Substitutions in a nanobody designed against a HicB family protein

Target, a HicB family protein: MRDTAAVIHRNGQGSPDYVIVLTFEFSQESNQWVGLCLELGTSTFGDTLEQTRLELQEAVELQLNEVERLGYIEDYLAENHVRAVPIDAVTTSGFAVAGDIR

Starting nanobody, numbered sequentially along the chain: QVQLQESGGGLVQAGGSLRLSCAASGSTDRIYAMGWYRQAPGKEREQVAGITRRGSTRYADSVKGRFTISRDNDTVYLQMNSLKPEDTAVYYCAANTVYGHGREESYKYWGQGTQVTVSS

None of these binders has been made or tested, and all structures and binding effects are computed predictions.

The first variant puts R58N into CDR2 of the starting design, the initial running best. Binder R58 forms a salt bridge with target E29 and rests against target Q32 and F45. Predicted affinity decreases following the substitution. The variant cannot be placed reliably on the target, so its contacts are unknown, but a short, neutral asparagine probably replaces neither the charge nor the reach of arginine.

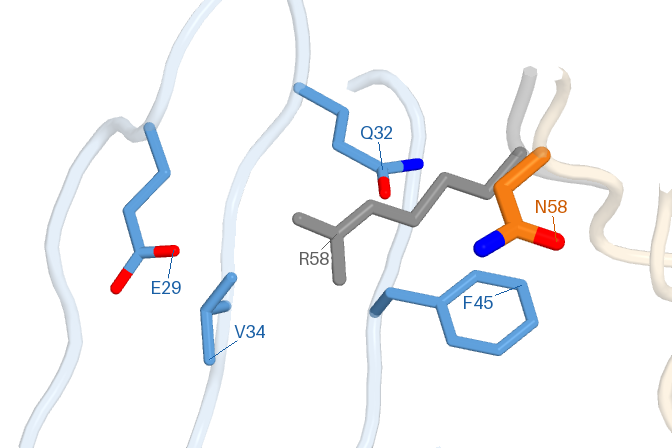
R58N beside target E29, Q32, V34 and F45, with the old side chain in gray, the new one in orange and target residues in blue. Only one of the repeated predictions is pictured each time, with dashes for its possible hydrogen bonds; some don't hold up in repeat predictions, and the text doesn't count them.

R53F/S56L changes CDR2 where it faces a target helix. Binder R53 lies against target L62, and binder S56 hydrogen-bonds to target Q51 and E55. Swapped into the running best, the pair is predicted to impair binding severely. No dependable binding arrangement emerges. Hydrophobic side chains may suit this acidic surface poorly, although the effects of the two substitutions cannot be separated.

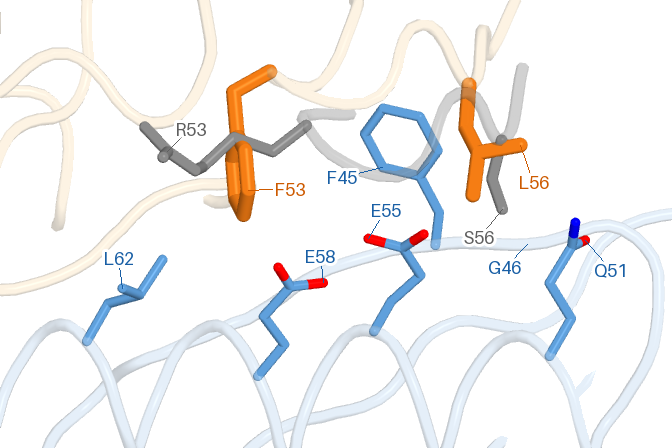
R53F/S56L with target F45, Q51, E55, E58 and L62.

Y99G removes a CDR3 side chain that leans on target Y76, at a position whose backbone hydrogen-bonds to target Q63. In the predictions, this variant looks like a better binder than the running best. Binder G99 keeps the bond to target Q63 and adds one to target Y72. Nearby, binder G100 gains a hydrogen bond to target Q63, and binder R103 to target L38 and N80. The flexibility of glycine probably lets the loop settle more favorably. Y99G is carried forward.

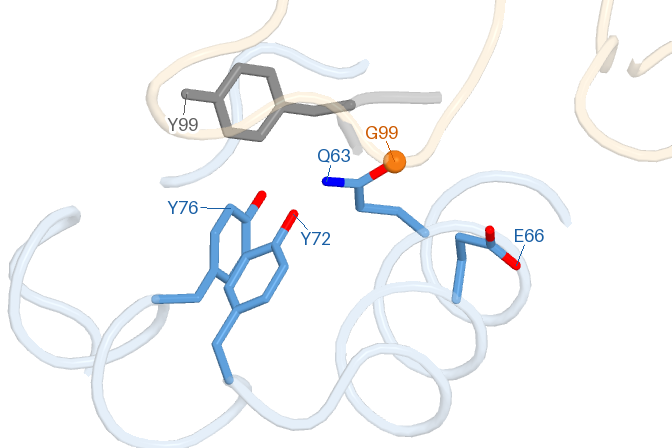
Y99G with target Q63, E66, Y72 and Y76.

V98P/S106D alters two CDR3 positions. Binder V98 sits against target L62, Q63 and E66, while binder S106 has no lasting contact. Edited this way, the nanobody is expected to bind less strongly. The proline touches the same residues as the valine, and the aspartate makes no steady contact. Binder R30 gains a salt bridge to target E66 but approaches the like charge of target R69. The backbone hydrogen bonds that came with Y99G are lost, which may outweigh a new one from binder G100 to target Y72.

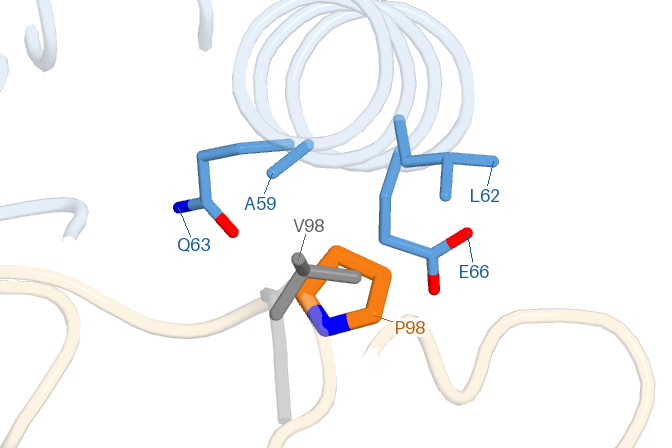
V98P with target A59, L62, Q63 and E66.

V98P/H101A pairs the same proline with a change at binder H101, which touches target Y72 and hydrogen-bonds to target E79. Relative to the running best, computed affinity decreases. The alanine only grazes target Y76, and the proline contacts target L62 and Q63 but not E66. Hydrogen bonds from binder Y59, D61 and G99 also disappear. This variant alone cannot show which substitution is responsible.

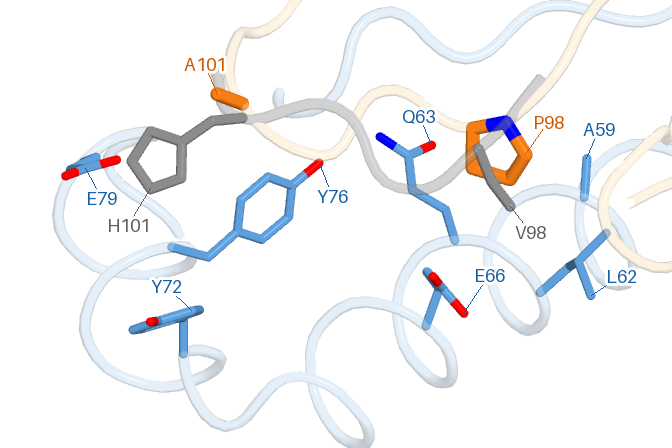
V98P/H101A with target L62, Q63, E66, Y72, Y76 and E79.

V98P is next made alone, again replacing the valine that meets target L62, Q63 and E66. The change impairs modelled binding. Proline keeps those contacts, but binder G99 loses its backbone bond to target Y72, as in both earlier proline variants. The likely cost is that the proline ring restricts the backbone of the adjoining loop. The running best retains V98.

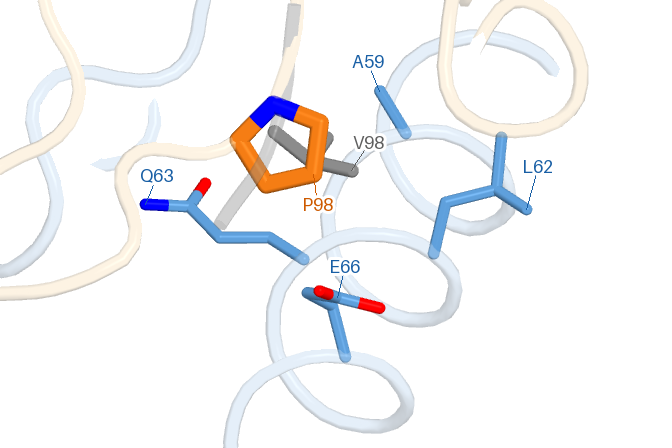
V98P alone, with target A59, L62, Q63 and E66.

H101A alone removes the histidine that contacts target Y72 and E79, leaving binder V98 in place. This variant looks like a far better binder than the running best in the predictions. The nanobody shifts on the target, and binder A101 now forms a backbone-to-backbone hydrogen bond with target S43 while nestling against target T44 and F45. In CDR1, binder Y32 gains hydrogen bonds to target T44 and E55, and CDR3 gives up bonds to target L38, Q63 and Y72.

A small side chain apparently lets CDR3 lie close enough to pair with the target strand. The same alanine does not make this pairing alongside V98P, which suggests that its benefit depends on the shape of the surrounding loop. H101A joins Y99G in the running best.

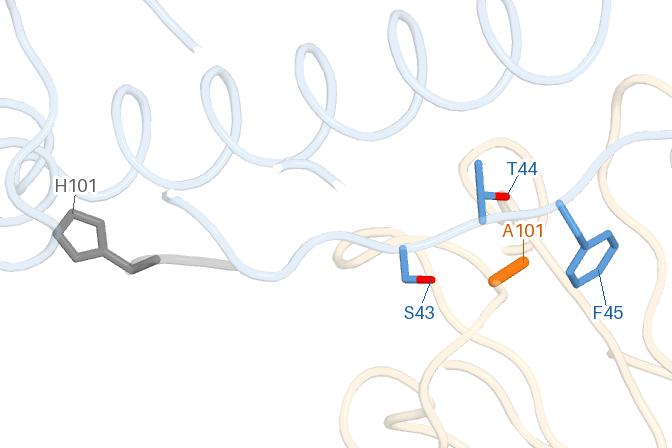
H101A with target S43, T44 and F45, the old binder overlaid on the new pose.

G102Y/R103H changes the next two CDR3 residues. Binder G102 pairs its backbone with that of target S43, while binder R103 touches target S43 and hydrogen-bonds to the backbone of target G41. With these substitutions, the nanobody is expected to bind more strongly. The tyrosine preserves the backbone pairing, spreads over target E29, V34, S43 and T44, and hydrogen-bonds to that glutamate. The histidine keeps only the contact with target S43. The added surface of the aromatic ring is a plausible reason, though neither substitution is tried alone. Both are carried forward.

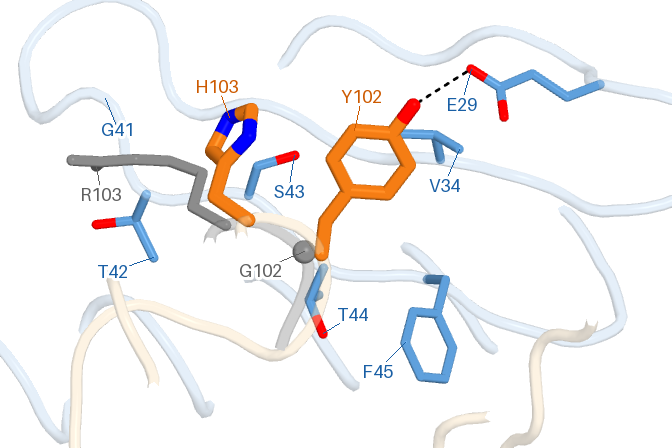
G102Y/R103H with target E29, V34, G41, S43 and T44.

V98N puts a polar amide in place of the binder valine that still rests on target L62, Q63 and E66. Predicted affinity falls below that of the running best. Of those partners, asparagine keeps only Q63, suggesting that this stretch of helix is better covered by a branched, nonpolar side chain.

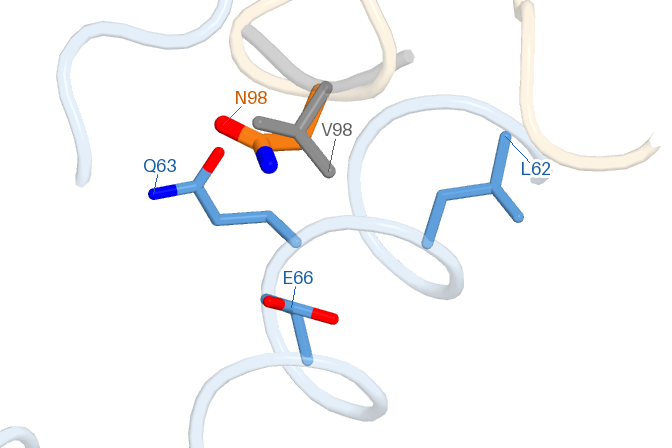
V98N with target L62, Q63 and E66.

A101L enlarges the binder alanine that touches target F45 and bonds through its backbone to target S43 and T44. Introduced into the running best, it greatly impairs predicted binding. Leucine still reaches target F45, but the backbone bonds are gone, as are the bonds from binder Y59 and D61 to target Q32 and S30. Its bulk probably holds the loop away from the strand.

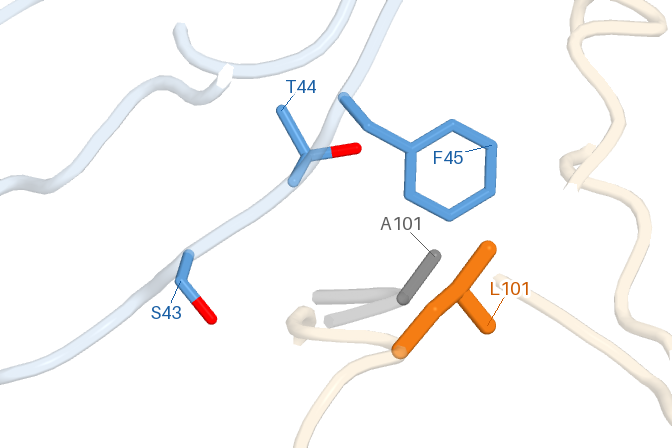
A101L with target S43, T44 and F45.

G100S adds a side chain to a CDR3 glycine that only brushes target T42, S43, T44 and A59. As modelled, the variant looks like a much worse binder than the running best. Serine makes new hydrogen bonds to target G41 and S43, but binder A101 loses its bond to target T44, and binder Y59 its bond to target Q32. The loop may need the small size or unusual backbone angles of glycine more than it needs extra hydrogen bonds.

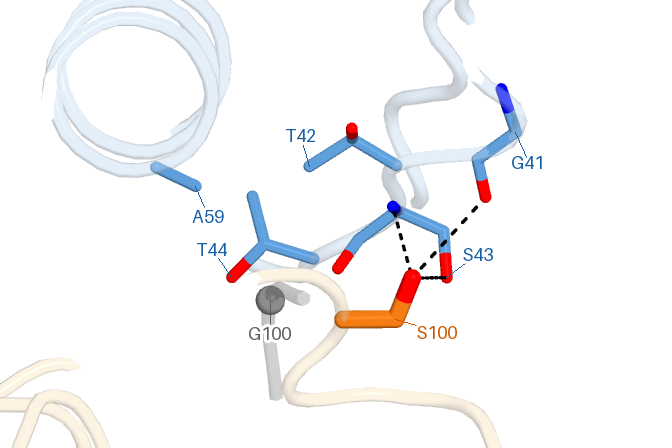
G100S with target G41, T42, S43, T44 and A59.

T57K/A101Y changes both CDR2 and CDR3. Binder T57 has only glancing contact with target Q32, F45 and D47, while binder A101 lies along target S43, T44 and F45. So edited, the nanobody is predicted to bind far less strongly. The lysine backbone bonds to target Q32, and the tyrosine keeps target S43 and F45 but loses the bond to T44. Binder Y32, Y59 and D61 lose the same contacts as with A101L. This points to crowding at binder position 101, although the lysine may contribute.

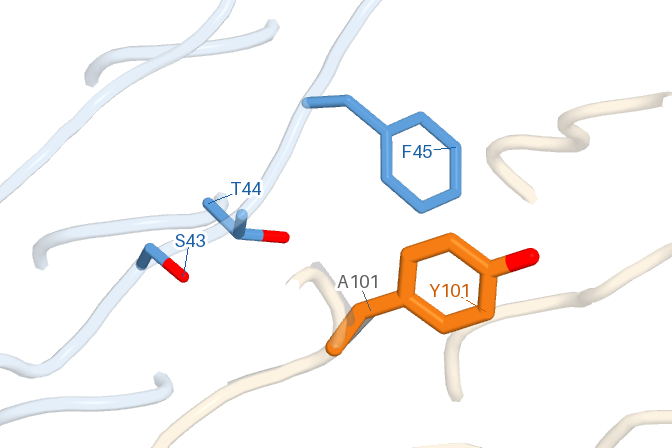
A101Y with target S43, T44 and F45.

Y59R replaces a CDR2 tyrosine whose backbone hydrogen-bonds to target Q32. Computed affinity is roughly maintained. Arginine makes the same bond, presumably because a backbone contact depends little on the side chain. The running best is unchanged.

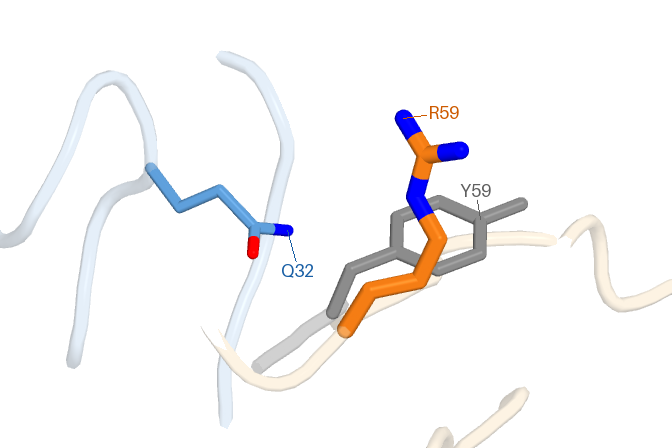
Y59R with target Q32.

G100A adds just a methyl group to the binder glycine that skims target T42, S43, T44 and A59. The change is predicted to impair binding sharply. Alanine makes only faint contact with target S43, while binder Y32, R53 and Y59 lose contacts with target E58, L62 and Q32, respectively. Together with G100S, this suggests that even a small side chain here, polar or not, disturbs how the nanobody sits.

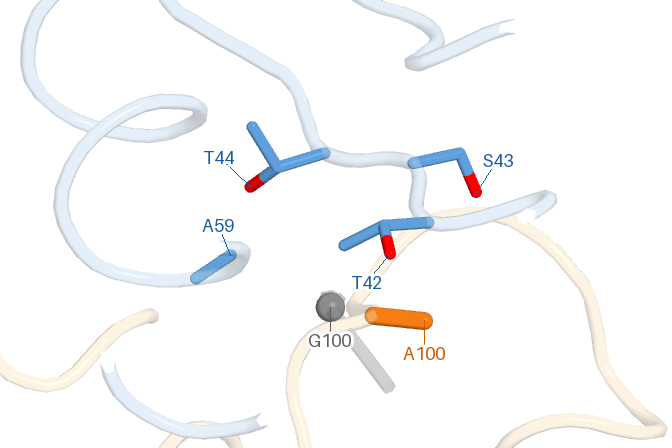
G100A with target T42, S43, T44 and A59.

Y59F removes the hydroxyl from the binder tyrosine that meets target Q32 through its backbone. In the predictions, the variant looks neither better nor worse than the running best. The backbone bond persists, as it does with arginine, so the hydroxyl seems dispensable. The running best keeps Y59.

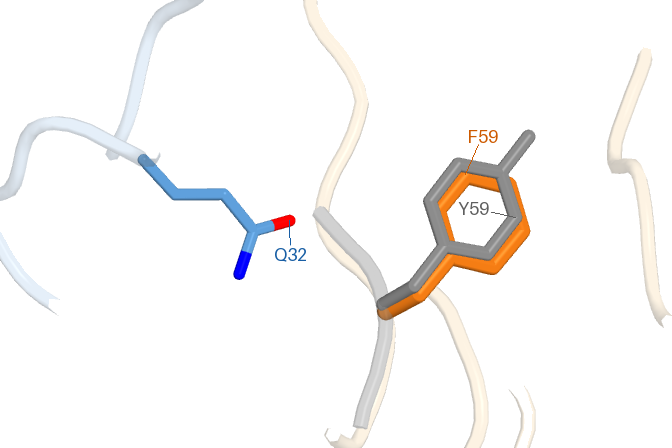
Y59F with target Q32.

R53N/S56E returns to CDR2. Binder R53 now forms a salt bridge with target E58 and touches target L62, while binder S56 sits against target F45 and hydrogen-bonds to target E55. With this pair, the nanobody is expected to bind less strongly. Asparagine trades the salt bridge for a hydrogen bond. Glutamate reaches more of the target, including the backbone of D47, but brings its charge close to target D47 and E55. Weaker attraction and added repulsion could each contribute, and the pair is not kept.

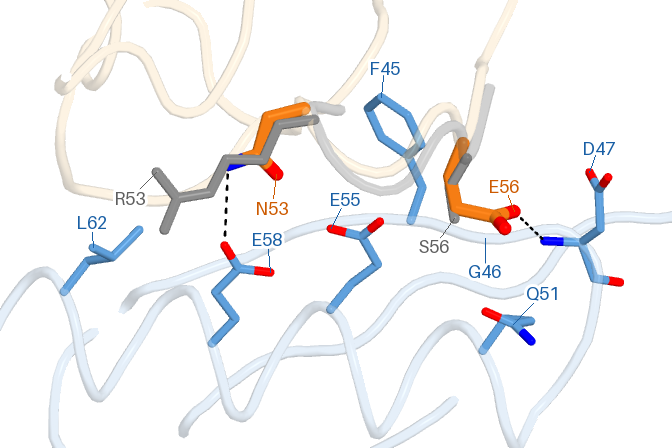
R53N/S56E with target F45, D47, Q51, E55, E58 and L62.

The best design overall carries Y99G/H101A/G102Y/R103H. Its interface is modelled with confidence, and it is predicted to bind far better than the starting nanobody.

Final sequence: QVQLQESGGGLVQAGGSLRLSCAASGSTDRIYAMGWYRQAPGKEREQVAGITRRGSTRYADSVKGRFTISRDNDTVYLQMNSLKPEDTAVYYCAANTVGGAYHEESYKYWGQGTQVTVSS

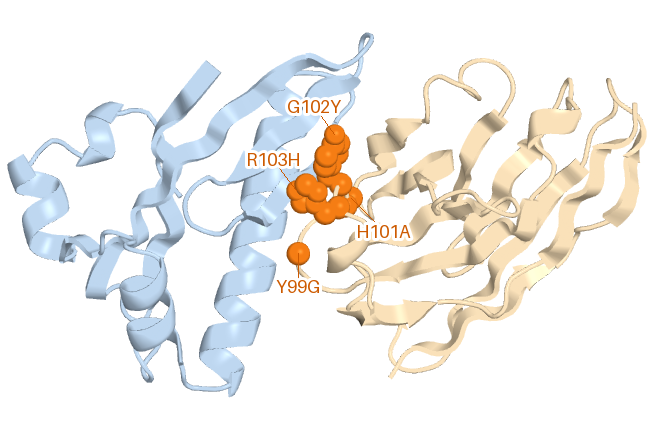
The whole final complex, with the target in pale blue, the binder in pale orange and the side chains changed by Y99G/H101A/G102Y/R103H as orange spheres.

Against this target, the predictions favor a CDR3 that lays its backbone along the target strand at S43, T44 and F45. In the binder, that means glycine at 100 and a side chain as small as alanine at 101, preceded by glycine at 99, which helps in the earlier pose. Binder Y102, favored together with H103, extends the interface over target E29 and V34, while binder V98 supplies compact, nonpolar contact with the target helix at L62, Q63 and E66.

Outside CDR3, the favored design meets an acidic surface with positive and polar side chains. Binder R53 and R54 pair with target E58, binder R58 pairs with target E29, and binder Y32, T52 and S56 hydrogen-bond to target E55. Binder position 59 acts through its backbone and accepts tyrosine, phenylalanine or arginine. The predictions disfavor binders with proline or asparagine at 98, even a small side chain at 100, bulk at 101 or asparagine at 58, as well as those in which positions 53 and 56 are together made hydrophobic or more negative.